Biochemist: The target is a winged helix DNA-binding domain-containing protein from Bacteroidota: MFKDLNPILHSQLRLTIISFLVSNGKSDFNKLKEISNATSGNISVQLKKLEKVNYISITKGFLNNYQHTSIEITKDGIDAFEEYVNAIKQYLK

The starting nanobody, numbered sequentially along its chain, is: QVQLVESGGGLVQAEGSLRLSCLVSGDVSSILEMGWYRQAPGKQREFVARIGYGGTIKYADSVRGRFTISKDNSKKTLYLQMGSLQPEDTAVYYCRLVSDDQYWGQGTQVTVSS

This is the structural model for those sequences.
Amino acid sequence: MFKDLNPILHSQLRLTIISFLVSNGKSDFNKLKEISNATSGNISVQLKKLEKVNYISITKGFLNNYQHTSIEITKDGIDAFEEYVNAIKQYLK
Amino acid sequence: QVQLVESGGGLVQAEGSLRLSCLVSGDVSSILEMGWYRQAPGKQREFVARIGYGGTIKYADSVRGRFTISKDNSKKTLYLQMGSLQPEDTAVYYCRLVSDDQYWGQGTQVTVSS
């Protein structure tokens, strides 16, 4: 039986962001933009969607006088990703 | 506006049972997840149980086998049946709903006396 896929994670960009963060725990805005090849505006929108449901935590500050945005995966985000991966396995049959 | 109202808390002796309810009011388009969390005095809020997208159920190790989460979509109500209660289960229990955002109830107190 095919499982429904979590629509928050059923997005190429959001899935890329979450997958990278699960592997690395923590990252920053510029790194996520680099790995996803997405615009700053699009990354910002997707990060807000993930933060609203508590899949990531966002901390803004400065590093060497430049604005720096740190992004970290939460336990909710890790669990949601694992559930998504298990659900997608049903489509590999 | 989405509101979550918990009820069913109270004082109970060890090994006793309680059933918590969480009534969802307001317009919610898609519910991805509903669950229960709890917070004891001086501790961080912790996960208790969840019904995820597609109906997948997960429990914290500390409550597995003693608590049962369920929902009744027709009544827009989430339940937590708590059995074999111990003093360590004393906490404020919160209902959580995830859709396009996350929503929390104001909590219901559960106190388990020894």

Structural biologist: Every structure and binding effect we discuss is computed, not measured.

Biochemist: The first trial is Q102E, in the binder's CDR3. What happens?

Structural biologist: Q102 makes a backbone-to-backbone hydrogen bond with target K52. Predicted affinity falls, and the model cannot place the variant reliably. Glutamate could make the same backbone bond, so the added charge may be responsible.

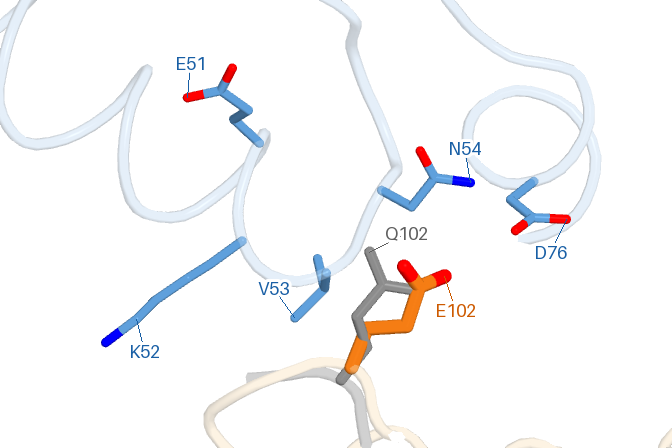
Q102E near target K52, V53 and N54, with the old side chain gray, the new one orange and target residues blue. In every panel, a dashed line is a polar contact in that particular model; the text counts only contacts that most of the models share.

Biochemist: What about Y53F/D100E?

Structural biologist: Binder Y53, in CDR2, lies against the target's D4–P7 loop, while D100 only grazes target K52 and V53. Predicted affinity holds steady. Both new residues keep those contacts, suggesting that the tyrosine hydroxyl is dispensable.

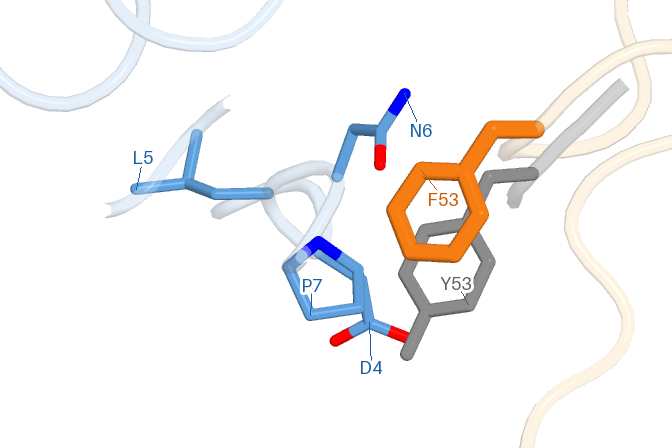
Y53F beside target D4, L5, N6 and P7.

Biochemist: And G52L/Y53V?

Structural biologist: Binder G52 has no lasting contact, and Y53 covers that loop. Predicted affinity rises, making this the reference, the design that subsequent trials build on and are compared with. Leucine rests against D79 and E83 on a target helix, and the backbone of binder residues 53–55 hydrogen-bonds to E83. This anchoring probably outweighs valine reaching only N6 of the loop and binder R50 sitting near the like-charged target K75.

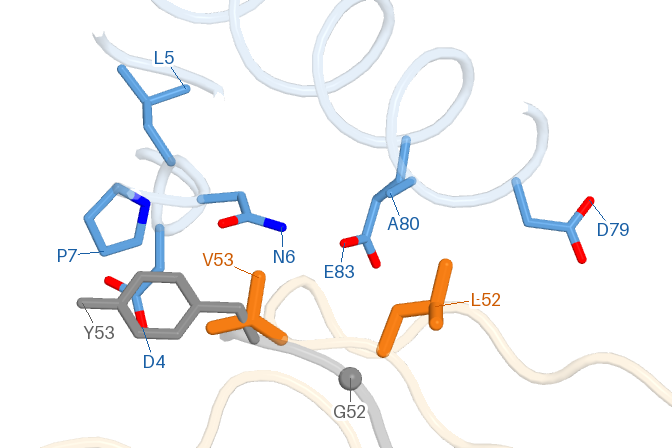
G52L/Y53V with target D4–P7, D79, A80 and E83.

Biochemist: How does L52V fare?

Structural biologist: Binder L52 spans target D79 and E83. With valine, predicted affinity falls and the binding pose becomes uncertain. A shorter side chain, branched near the backbone, may not reach the helix.

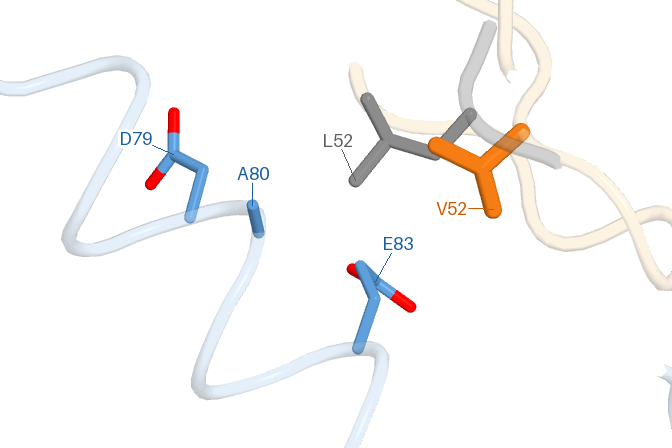
L52V near target D79, A80 and E83.

Biochemist: And L52M/D101L?

Structural biologist: Besides leucine's helix contacts, this involves the salt bridge from binder D101 to target K52. Predicted affinity falls. Methionine adds target A80 to its contacts, but L101 has no charge to pair with the lysine, and binder V53 loses its backbone bond to E83. Either replacement could be responsible.

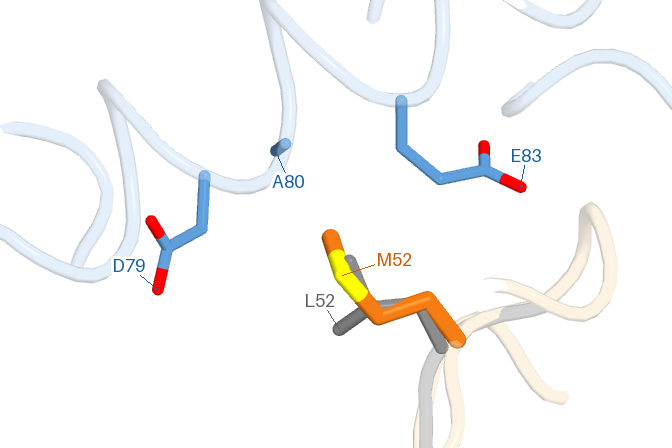
L52M beside target D79, A80 and E83.

Biochemist: What does E33K/G54D do?

Structural biologist: Binder E33, in CDR1, brushes target Y55, and G54's backbone bonds to target E83. Predicted affinity falls sharply, with no dependable pose. Aspartate might repel E83 or strain a turn that suits glycine, but I cannot separate its effect from the lysine's.

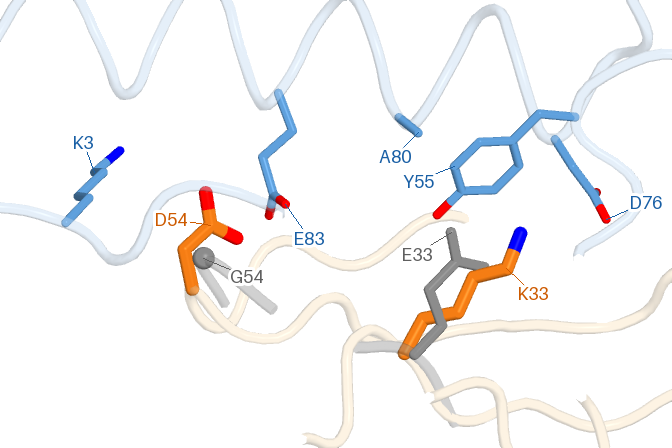
E33K/G54D laid onto the earlier design's pose, near target Y55, D76 and E83.

Biochemist: Next is V53F.

Structural biologist: Binder V53 touches target N6 and bonds through its backbone to E83. Predicted affinity rises greatly, and this becomes the reference. Phenylalanine gives up that bond but covers target D4, L5, N6 and P7, and binder R50 no longer crowds target K75. A flat ring probably suits this loop much better than a small branched side chain.

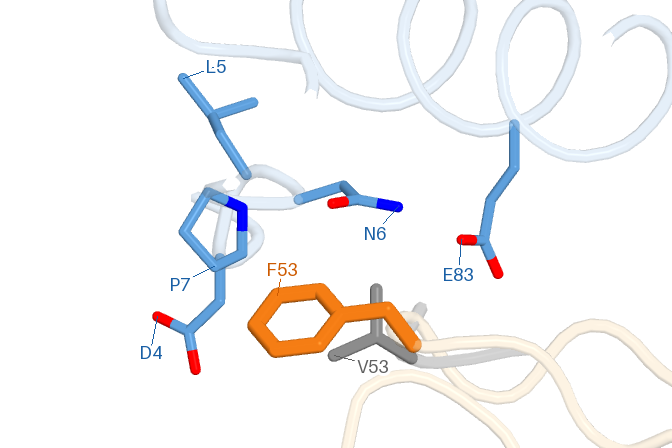
V53F with target D4–P7 and E83.

Biochemist: What about S30V/R50Y?

Structural biologist: Binder S30 makes no steady contact, while R50 forms salt bridges with target D76 and D79. There is no real change in predicted affinity. Valine reaches target P7, tyrosine hydrogen-bonds to K75, D76 and D79, and the binder's framework F47 meets K75. These gains may just offset the lost salt bridges and a lost hydrogen bond from binder E33 to target Y55.

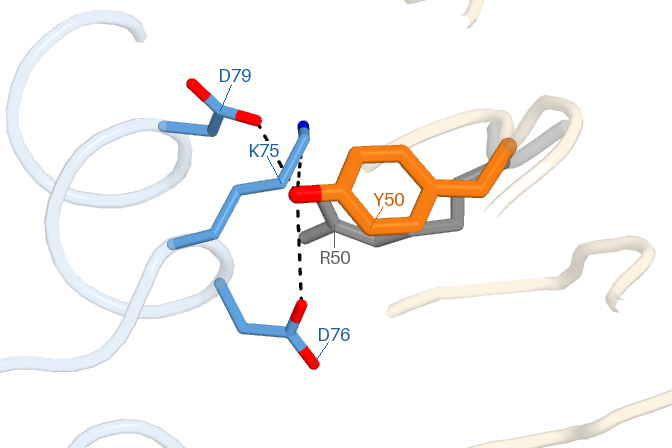
R50Y among target K75, D76 and D79.

Biochemist: And R50Y/K58R?

Structural biologist: R50 pairs with those two aspartates, and binder K58 with D79. Here predicted affinity falls. Y50 hydrogen-bonds to both aspartates and R58 bridges to target D79 and E82, but binder D101 loses its salt bridge to target K52. The previous trial makes K58R the likelier cause, though it is not isolated.

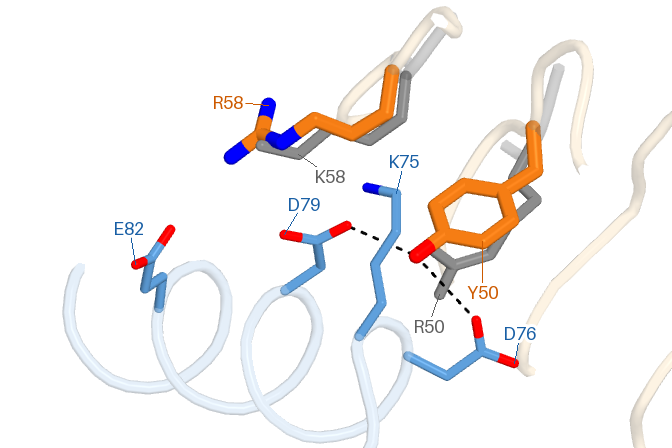
R50Y/K58R with target K75, D76, D79 and E82.

Biochemist: How about V28I/R50Y?

Structural biologist: Binder V28 has no stable contact, and R50 again starts with its two salt bridges. Predicted affinity stays level. Isoleucine finds no partner either, while tyrosine bonds to target K75, D76 and D79. On this reference, R50Y looks like an even trade.

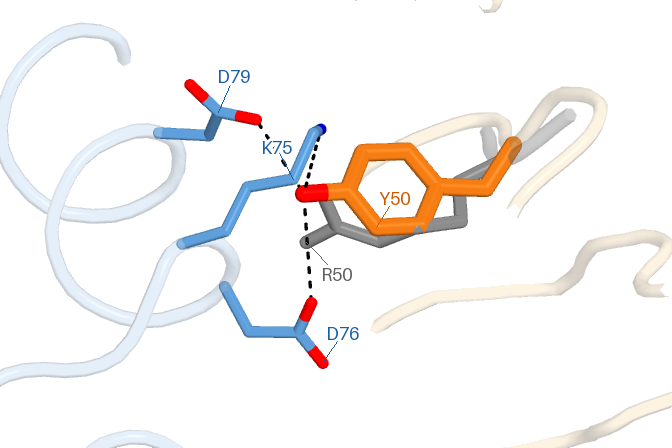
R50Y facing target K75, D76 and D79.

Biochemist: What happens with L32Y/F53W?

Structural biologist: Binder L32 sits against target P7 and I8, and F53 against D4–P7. Predicted affinity falls steeply. Both larger residues keep those contacts, and tryptophan even adds hydrogen bonds to E83 and the backbone of D4. The contacts do not explain the loss, though excess bulk is a possibility.

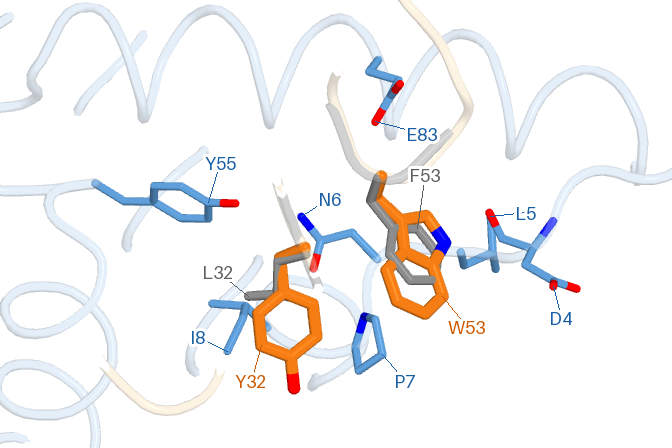
L32Y/F53W along target D4–I8.

Biochemist: And L52E/D100N?

Structural biologist: Binder L52 leans on target D79 and E83, whereas D100 hardly touches the target. The result is a large fall in predicted affinity and no trustworthy pose. Repulsion between glutamate and those two acidic residues is plausible, although D100N may contribute.

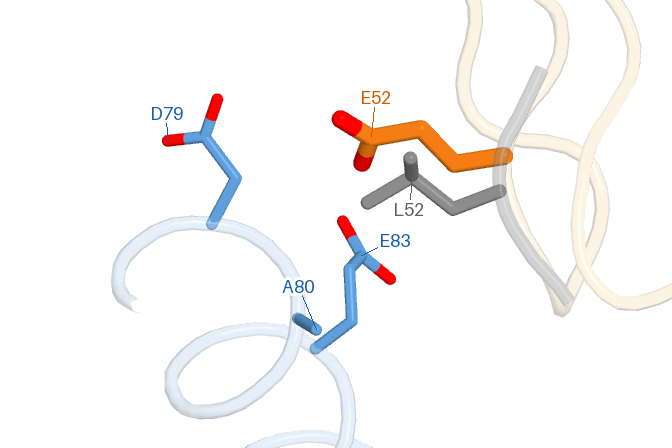
L52E near target D79, A80 and E83.

Biochemist: What about E33S/R50Y?

Structural biologist: Binder E33 hydrogen-bonds to target Y55 but lies close to the like-charged D76, which R50 bridges along with D79. Predicted affinity rises, giving a new reference. Serine makes no steady contact, and tyrosine packs against and hydrogen-bonds to both aspartates. Binder L32 now meets target V53, F47 meets K75, and Q102 trades its backbone bond to target K52 for contact with N54. Since earlier R50Y trials bring no gain, removing the acid near D76 probably matters, especially once arginine no longer balances it.

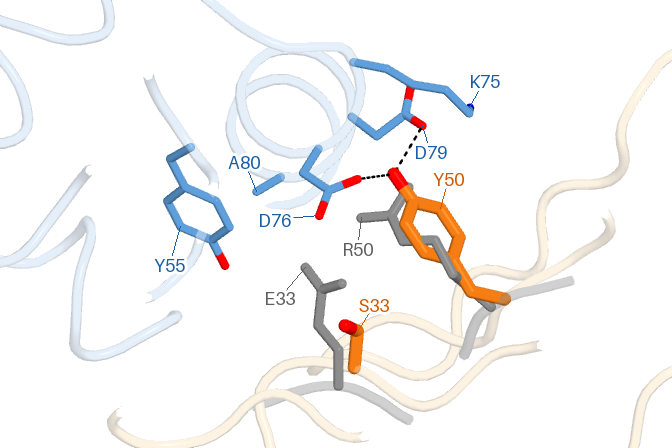
E33S/R50Y with target Y55, K75, D76 and D79.

Biochemist: Now F53Y alone?

Structural biologist: Binder F53 covers the target's D4–P7 loop. Predicted affinity is essentially unchanged. Tyrosine covers the same residues, so the ring seems to do the work.

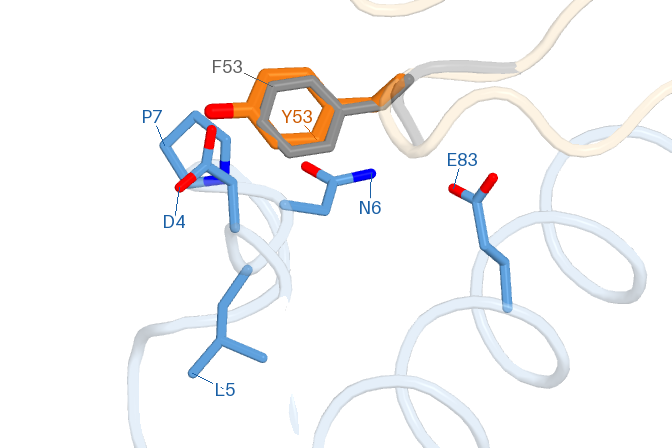
F53Y with target D4–P7 and E83.

Biochemist: And G55Q?

Structural biologist: Binder G55 hydrogen-bonds to target E83 through its backbone. The replacement leaves predicted affinity about where it is. Glutamine keeps the bond and adds no contact, so its side chain probably matters little.

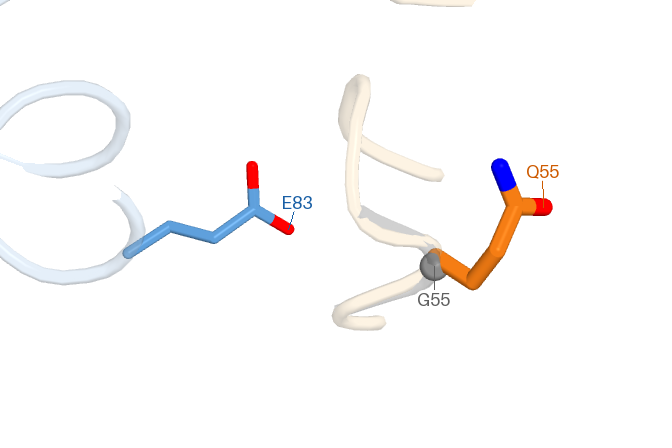
G55Q beside target E83.

Biochemist: What does Y50R/F53Y do?

Structural biologist: Binder Y50 engages target D76 and D79, and F53 the loop. Predicted affinity falls. Arginine restores the salt bridges and Y53 keeps the loop contacts, but binder F47 loses touch with target K75. Because F53Y alone is neutral, tyrosine appears to be the better residue at 50 when serine occupies 33.

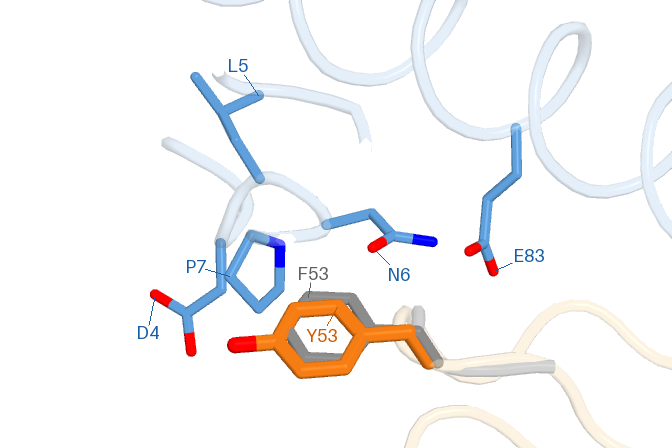
F53Y against target D4–P7, with E83 also drawn.

Biochemist: How does Y50F/V98A fare?

Structural biologist: Y50 hydrogen-bonds to the target's aspartates, and binder V98, in CDR3, packs against target V53. Predicted affinity falls a long way, and no convincing pose emerges. Phenylalanine lacks the hydroxyl and alanine offers less hydrophobic surface, so either or both could explain it.

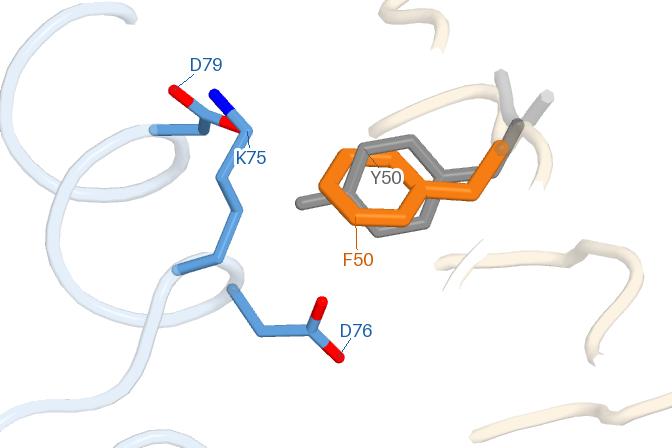
Y50F near target K75, D76 and D79.

Biochemist: And L32R/F53Y?

Structural biologist: Binder L32 touches target P7, I8 and V53, while F53 lies on the loop. Predicted affinity falls heavily. Y53 keeps its contacts, and arginine retains P7 and I8 but loses target V53. With F53Y neutral alone, the likely cause is a long, charged side chain on a hydrophobic patch.

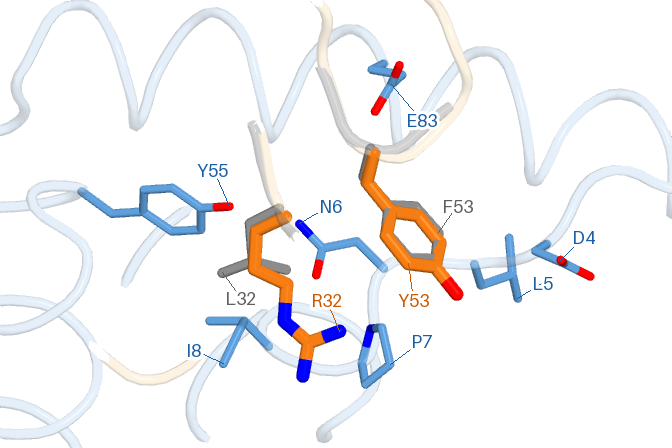
L32R/F53Y along target D4–I8.

Biochemist: Which design comes out best overall?

Structural biologist: The one carrying E33S/R50Y/G52L/Y53F relative to the start. Its predicted affinity is far higher, and its interface is modelled with confidence: QVQLVESGGGLVQAEGSLRLSCLVSGDVSSILSMGWYRQAPGKQREFVAYILFGGTIKYADSVRGRFTISKDNSKKTLYLQMGSLQPEDTAVYYCRLVSDDQYWGQGTQVTVSS

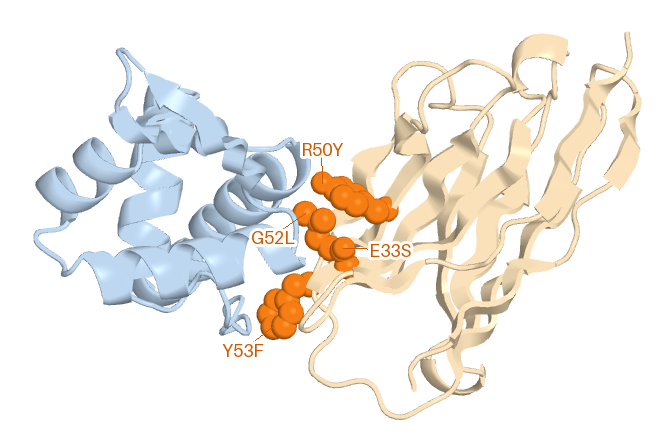
The final complex, with the target pale blue, the binder pale orange and side chains that differ from the start as orange spheres.

Biochemist: So what does this target want from a binder?

Structural biologist: The predictions favor a ring, phenylalanine or tyrosine, at binder position 53 over the target's D4–P7 loop, and leucine at 32 against target P7, I8 and V53. Along the acidic helix, they favor leucine at 52 on D79 and E83, and tyrosine at 50 bonding to D76 and D79, together with a small, uncharged serine at 33. The backbone of binder residues 54–56 holds target E83, with room for glutamine at 55.

The best design also keeps salt bridges from binder K58 to target D79 and E82, from R96 to D76, and from D101 to target K52, plus binder V98 against target V53.

The predictions argue against valine at binder position 52 or 53, glutamate at 102 and arginine at 32. Less certainly, because the evidence comes from paired replacements, they discourage acidic residues facing the acidic helix, larger rings at 32 and 53, and removing the hydroxyl at 50 or the bulk at 98.